Biochemist: The target is a RelE/ParE family toxin of a type II toxin-antitoxin system from Alphaproteobacteria: MEIVVTRTYARALRKMGVTPAEDAEIRATIAANPLAGDVIPGLDGLRKLRFAFGGRGKRGGGRAVYFLMLADDAAALVFAYAKADREDMTIAQKKMLKQLMEEIRNG

The starting design is an 83-residue minibinder: MSIVEALQMVRQVMKQVIAEAKNISEDVREMAEELLEDFESSAARYKRVKDSGNEKAIEKAKASAISSIKKFIALMSDPDDNQ

Predicted structure:
Amino acid sequence: MEIVVTRTYARALRKMGVTPAEDAEIRATIAANPLAGDVIPGLDGLRKLRFAFGGRGKRGGGRAVYFLMLADDAAALVFAYAKADREDMTIAQKKMLKQLMEEIRNG
Amino acid sequence: MSIVEALQMVRQVMKQVIAEAKNISEDVREMAEELLEDFESSAARYKRVKDSGNEKAIEKAKASAISSIKKFIALMSDPDDNQ
């Protein structure tokens, strides 16, 4: 399994303080089971996988890693963030961005 | 609407989302702003090449802009939180 690391992902890991051992665990988990993550509807097969780092509690230490399968044997790591660090956009904003994305693609 | 108009609207929505996000860490905010900058760069590239006849450059700029939008949605929205 080939793992392609994007600039955005590398920056996210650095800012989160992810250790080399944790980085290796993320890559090995994806390589061993690339279908383990949840497919995110409407984002062309982008997948989300959760990890717990540093022995923290279930929800307090959780991390989300986003990746995309490029081929049967290759994945791109897109970005990562701590779950507690995020607030959702509104449903209307999300729908509008998805619609505008299609206008760009199809125009 | 034209592609240029759609790109401008995306920029405005991304800025609105960042401005309205109250409880995100500085790291998430910085990542969101970086994705906005990436999007703006792709939009500028599209504007430069749209009338060039260079179909490959046009499609690359569109794809890059779309990629930034996808990443932004994933960062600022958690599908699991929609349940």
């Amino acid at each position: 399994m080939e793992i392609v690391v994007t600039r955005t992902y590398a920056r996210a890991l650095r800012k989160m303080g992810v250790t080399p051992a944790e980085d290796a665990e993320i890559r090995a988990t994806i390589a061993a089971n690339p279908l383990a993550g949840d497919v995110i509807p409407g984002l062309d097969g982008l997948r989300k996988l959760r990890f717990a780092f540093g022995g923290r509690g279930k929800r307090g230490g959780g991390r989300a890693v986003y990746f995309l399968m490029l081929a049967d044997d290759a994945a791109a790591l897109v970005f990562a963030y701590a779950k507690a660090d995020r607030e959702d956009m509104t449903i209307a904003q999300k729908k509008m961005l998805k619609q505008l994305m299609e206008e760009i693609r199809n125009g | 609407m034209s592609i240029v108009e759609a790109l401008q609207m995306v920029r405005q929505v991304m800025k609105q989302v960042i401005a309205e996000a109250k409880n995100i860490s500085e790291d998430v905010r910085e990542m969101a702003e970086e994705l906005l900058e990436d999007f703006e760069s792709s939009a500028a590239r599209y504007k430069r090449v749209k009338d060039s006849g260079n179909e490959k450059a046009i499609e690359k700029a569109k794809a890059s802009a779309i990629s930034s939008i996808k990443k932004f949605i994933a960062l600022m929205s958690d599908p699991d939180d929609n349940q």

What is the site like?

Structural biologist: The binder's three helices and their loops meet the target's C-terminal helix, including L97, M101 and I104, a strand carrying V78 and F79, the loop around R86, and the helix bearing R11 and K15. All structures here, and all verdicts on binding, come from computation rather than measurement.

Biochemist: Will the target be bound less tightly after V13W and K62F?

Structural biologist: Yes, less tightly, the prediction says. In the parent, our best design so far, helix 1's V13 rests against target Q93, M96 and L97, while helix 3's K62 hydrogen-bonds to target R105's backbone. The variant has no reliable placement, so crowding by the rings is only a guess.

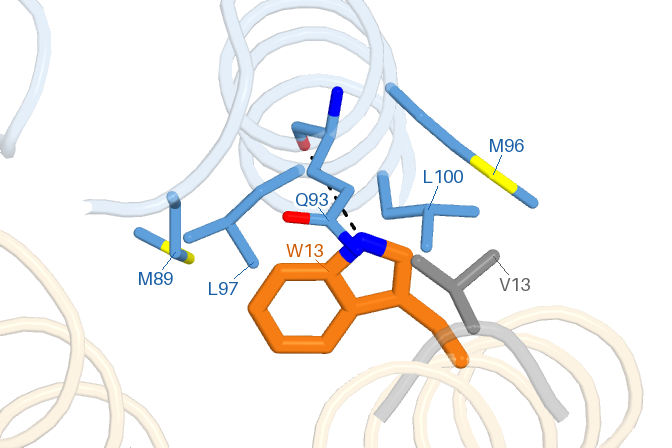
V13W near target Q93, M96 and L97, with the old side chain gray, the new one orange and target residues blue. Throughout, dashed lines are the polar contacts of just the one model drawn; a bond that most other predictions lack is treated as absent in the text.

Biochemist: Do E37S and D80N improve complementarity?

Structural biologist: No, predicted binding is essentially unchanged. Position 37 makes no lasting contact either way. Loop residue 80 trades salt bridges with target K48 and R50 for a hydrogen bond to R50, but also escapes repulsion from target D38, which may compensate.

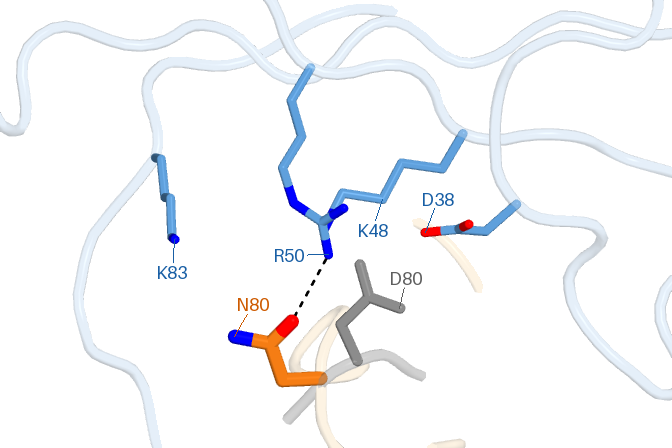
D80N near target D38, K48 and R50.

Biochemist: If I3V and D27N were made, would binding suffer?

Structural biologist: No, it is predicted to improve greatly. Valine keeps helix 1's contacts with target I104 and G107. In helix 2, D27 only grazes target K15, whereas asparagine settles against A12 and K15. That closer fit may help, though neither change is tested alone. Both carry forward.

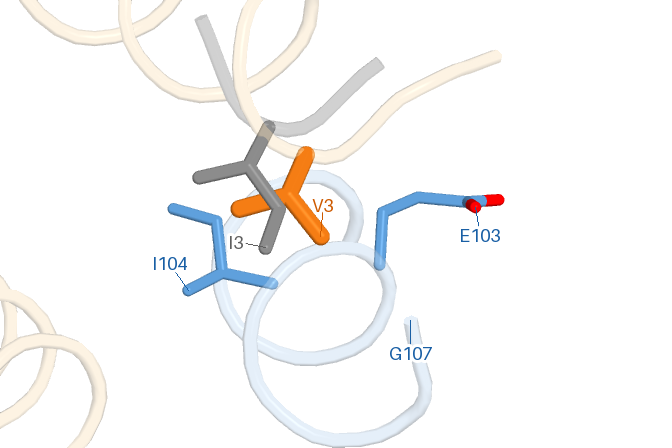
I3V beside target I104 and G107.

Biochemist: Is the target held less tightly with K70R and S77A?

Structural biologist: Yes, far less tightly in the model. Helix 3's K70 touches target L43 and M101 and forms a salt bridge with D44; arginine retains only M101. Loop residue 77 loses its hydrogen bond to target K94, and the whole binder shifts.

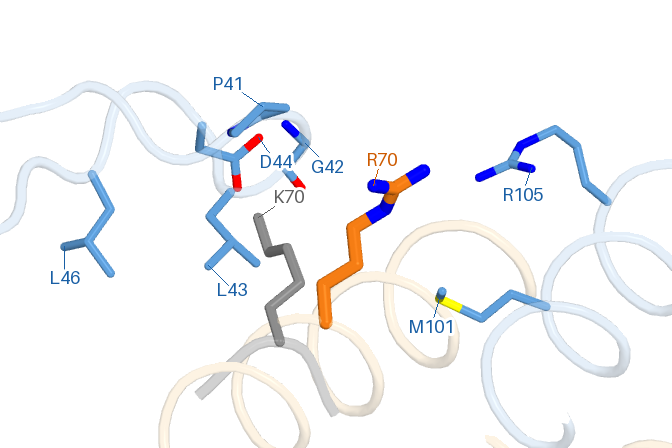
K70R near target L43, D44 and M101.

Biochemist: Do E20A and D78K improve the fit?

Structural biologist: No, computed binding worsens sharply. Alanine removes helix 1's hydrogen bond to target Q93. Loop residue 78 loses its salt bridge with target K48 and hydrogen bond to Y81, and lysine plausibly suits this basic neighborhood poorly.

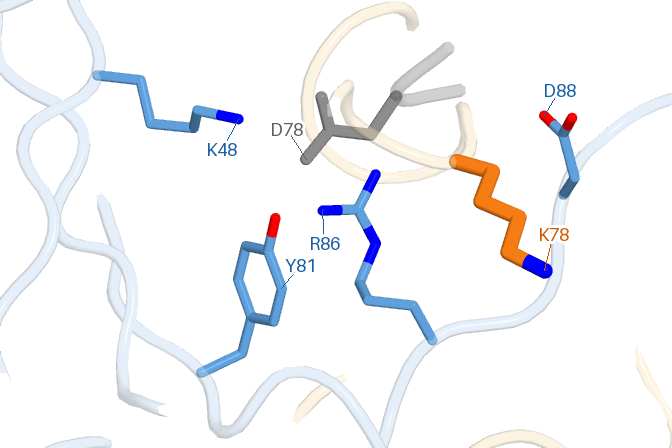
D78K near target K48, Y81, R86 and D88.

Biochemist: Would binding suffer with K70A?

Structural biologist: No, it would actually improve, by prediction. Alanine gives up the salt bridge to target D44 and contact with M101, keeping only L43. Perhaps long, charged side chains cost more to accommodate here than they repay, which would also fit arginine. A70 joins the parent.

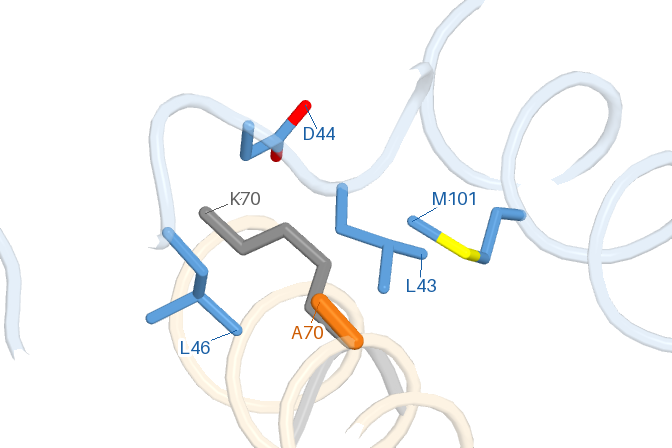
K70A near target L43, D44 and M101.

Biochemist: Will K22I and D78E loosen binding?

Structural biologist: Yes, greatly, according to the prediction. Loop residue 22 keeps its backbone hydrogen bond to target E87. Glutamate at 78 adds salt bridges to target R50 and R86 but brings its charge near D88. That repulsion might outweigh them, or isoleucine might be responsible.

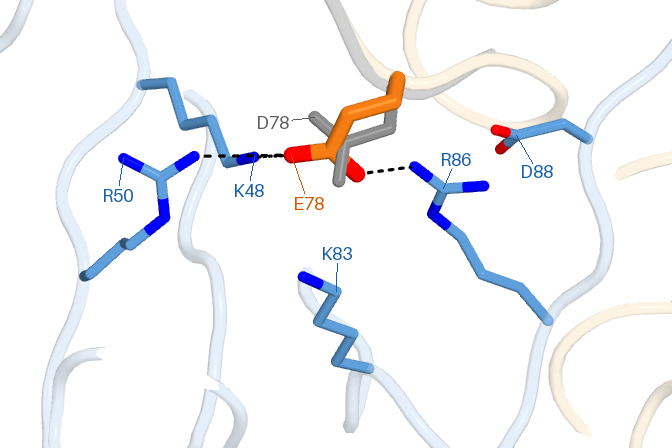
D78E among target K48, R50, R86 and D88.

Biochemist: Do K62Y and I69W make a better match?

Structural biologist: No, modelled binding is much worse. The parent's K62 hydrogen-bonds to the backbone of target I104 and G107, and helix 3's I69 leans on target M101. The variant cannot be placed with any certainty, so steric trouble is conjecture.

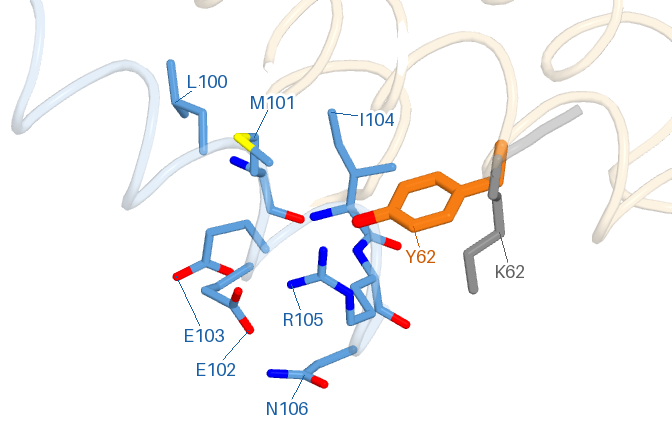
K62Y near target I104 and R105, with the variant laid onto the earlier design's pose.

Biochemist: If M31Q were made, would binding suffer?

Structural biologist: Yes, severely, the model suggests. Helix 2's methionine nestles among target T8, A12 and F79. Glutamine keeps A12 and hydrogen-bonds to A80's backbone, but loses the others. This spot apparently prefers nonpolar contact to a hydrogen bond.

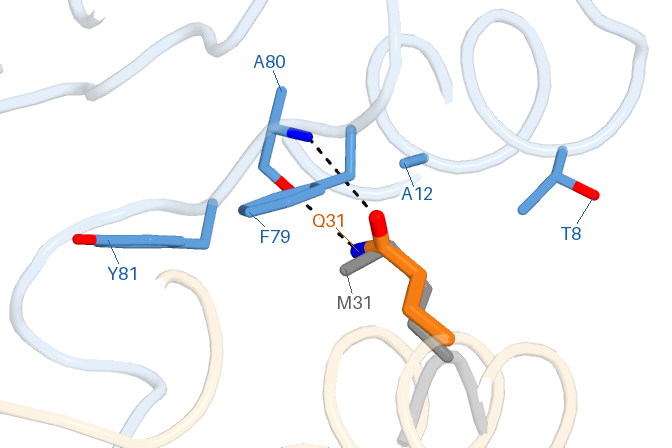
M31Q among target T8, A12, F79 and A80.

Biochemist: Is binding less tight after E34R and I69N?

Structural biologist: Yes, predicted binding is far weaker. On helix 2, a salt bridge to target R11 becomes a meeting of positive charges. Position 69 swaps nonpolar contact with target M101 for a hydrogen bond to L97's backbone. Either could hurt.

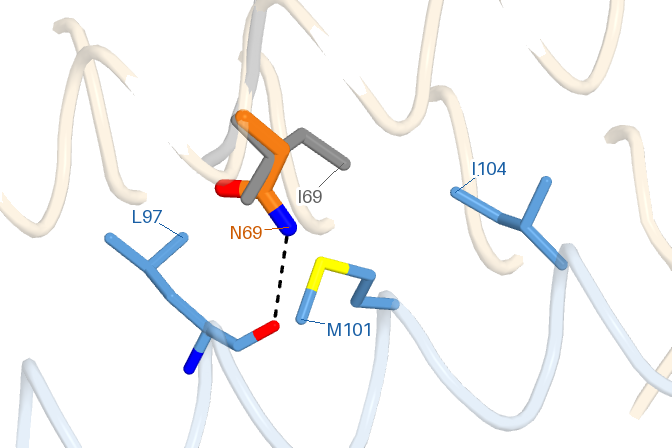
I69N near target L97 and M101.

Biochemist: Does I66A improve complementarity?

Structural biologist: No, computed binding stays about level. This helix 3 residue loses target I104 but still touches R105. Meanwhile binder I69 and I73 gain contacts with target L97 and K98, possibly compensating. The parent keeps isoleucine.

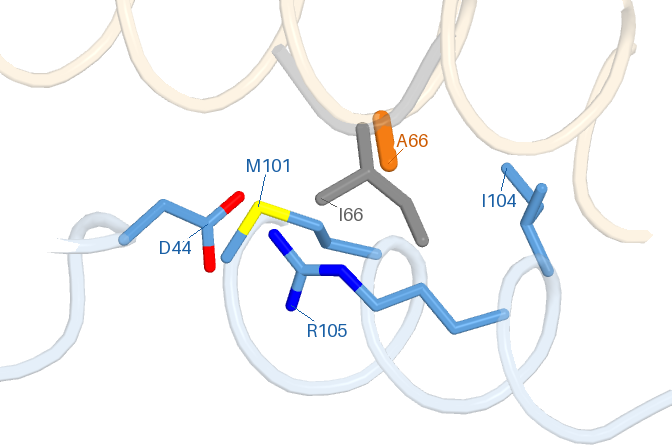
I66A near target I104 and R105.

Biochemist: Would V10I and Q16S harm binding?

Structural biologist: No, it is expected to hold steady. On helix 1, isoleucine retains target L97 and L100 and also reaches I104, while serine preserves the hydrogen bond to target Q93. Both conserve the local chemistry, and neither is adopted.

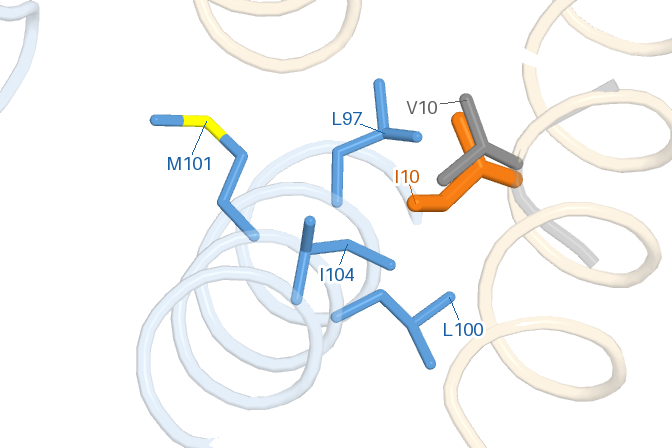
V10I beside target L97, L100 and I104.

Biochemist: Will the target be bound less tightly after E20Q?

Structural biologist: No, about equally tightly in the prediction. The amide hydrogen-bonds to target Q93 as the carboxylate does, suggesting that the charge is dispensable. E20 stays.

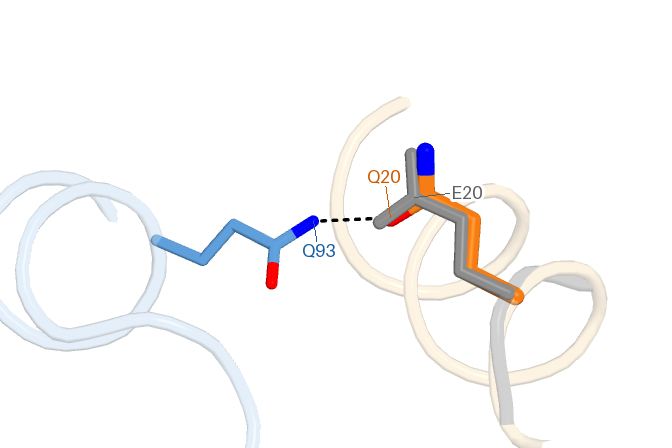
E20Q beside target Q93.

Biochemist: Do A6W and N82Y improve the interface?

Structural biologist: No, modelled binding falls steeply. Helix 1's alanine touches target I104; tryptophan adds L100 and E103, but binder V10 loses target L97 and binder M1 loses target E103. The ring may unseat the helix, although the tail tyrosine, which makes no stable contact, could contribute.

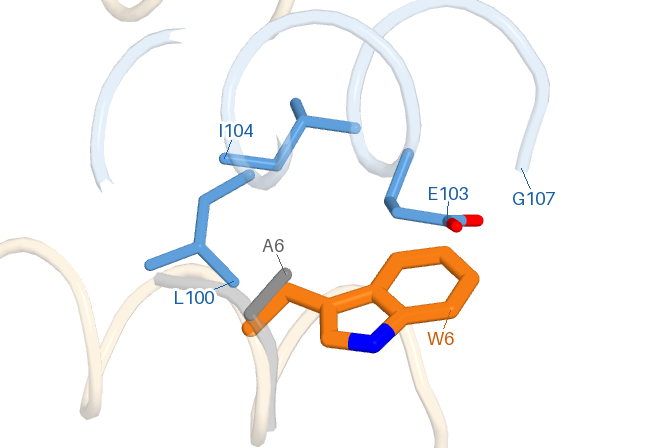
A6W near target L100, E103 and I104.

Biochemist: Would binding suffer from L7N?

Structural biologist: Yes, badly, by prediction. Helix 1's leucine lies against target I104, which asparagine scarcely reaches. Binder A6 and K62 also lose their links to I104, so leucine probably helps seat this end of the binder.

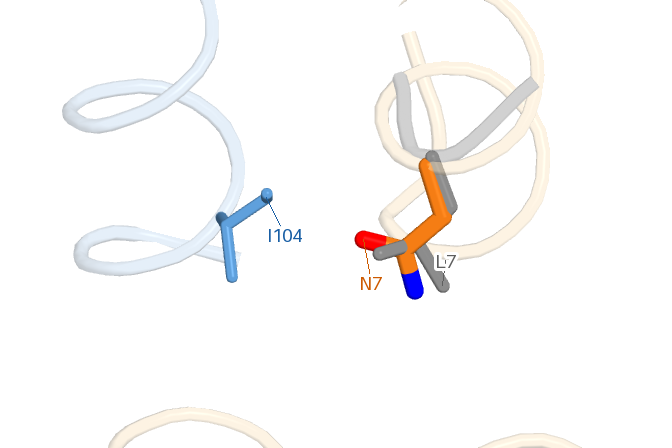
L7N beside target I104.

Biochemist: Is the target held less tightly with I69A and K71P?

Structural biologist: Yes, much less tightly in the model. Alanine still meets target M101, and proline keeps V78 and F79 while adding L46. The contacts don't explain the drop, though proline may destabilize helix 3 and alanine buries less surface.

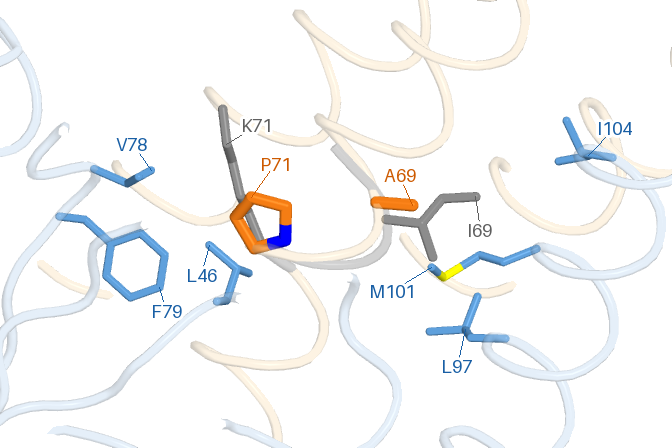
K71P and I69A near target L46, V78, F79 and M101.

Biochemist: Does K71Q improve the fit?

Structural biologist: No, predicted binding is much the same. Glutamine lies against target V78 and F79 just as lysine does, so the side chain's carbon stem probably matters more than its charge. K71 remains.

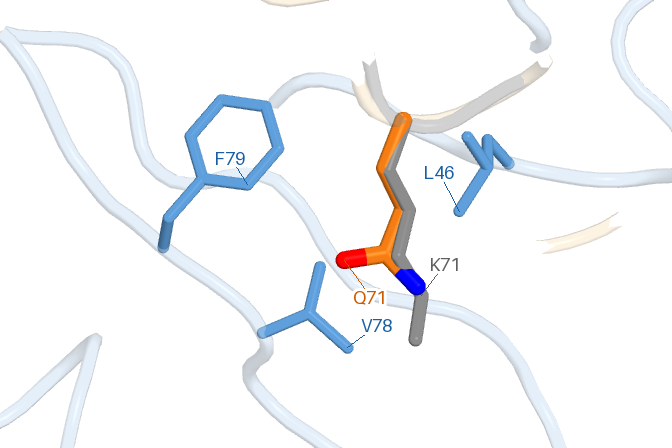
K71Q beside target V78 and F79.

Biochemist: If V28L and S77Q were made, would binding suffer?

Structural biologist: Yes, heavily, the computation indicates. Helix 2's residue 28 still touches target D85 and R86. Residue 77 loses target M89 and the hydrogen bond to K94, while its backbone bonds to R86. Binder I73 and L75 lose contacts too, suggesting that the added bulk disturbs the seating.

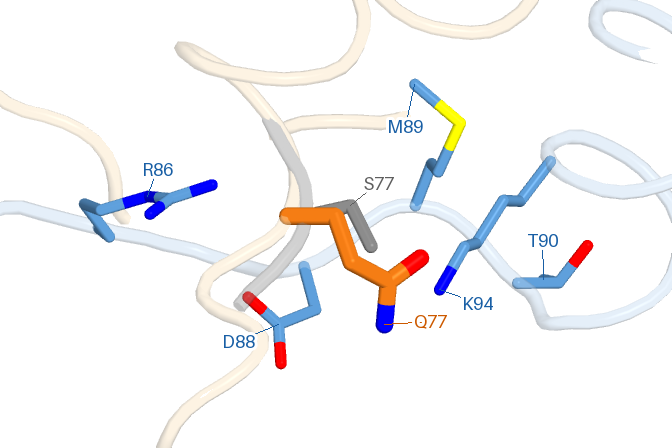
S77Q near target R86, M89 and K94.

Biochemist: Will the target be bound less tightly after L35F and S67F?

Structural biologist: No, more tightly, the prediction says. Helix 2's L35 only brushes target F79, whereas phenylalanine engages T8 and F79. Helix 3's S67 has no persistent partner, but phenylalanine reaches target L46, V78 and the target's own F67. The rings plausibly cover unused nonpolar surface, though their contributions cannot be separated. Both are kept.

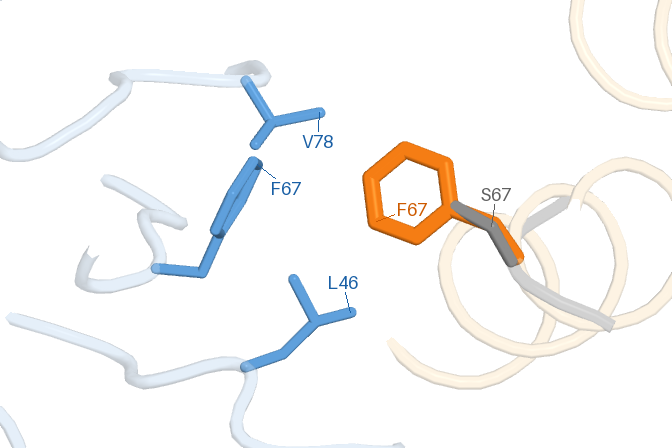
S67F against target L46, F67 and V78.

Biochemist: Which design is best overall?

Structural biologist: That one, combining I3V, D27N, L35F, S67F and K70A. It is predicted to bind far better than the start, with a confidently modelled interface: MSVVEALQMVRQVMKQVIAEAKNISENVREMAEEFLEDFESSAARYKRVKDSGNEKAIEKAKASAIFSIAKFIALMSDPDDNQ

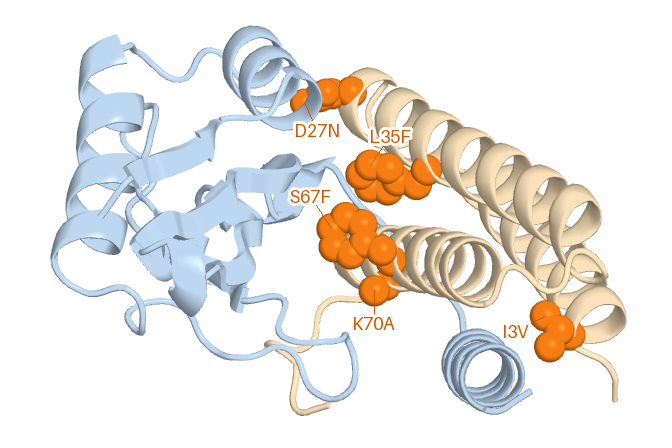
The final complex, with the target pale blue, the binder pale orange and side chains differing from the start as orange spheres.

Biochemist: So what does this target want from a binder?

Structural biologist: The predictions favor nonpolar coverage of two surfaces. Binder L7, V10, V13, I69, F72 and I73 line the target's C-terminal helix, while binder M31, F35 and F67 cover the region around target V78 and F79. Leucine at 7 and methionine at 31 have direct support, as does alanine at 70 beside target L43.

Around these, the favored design places N27 by target A12 and K15, E34 opposite target R11, S77 by target K94, D78 opposite target K48, and K62 at the target's C-terminal backbone. That evidence comes from paired changes. Glutamine serves equally at 20 or 71, and position 66 tolerates alanine.

The predictions argue against polar amides at 7 and 31 and long basic residues at 70. Less certainly, they disfavor replacing I69, S77 or D78, reversing the charge at 34, putting proline in helix 3, or adding large rings at 6, 13 or 62, which already touch the target.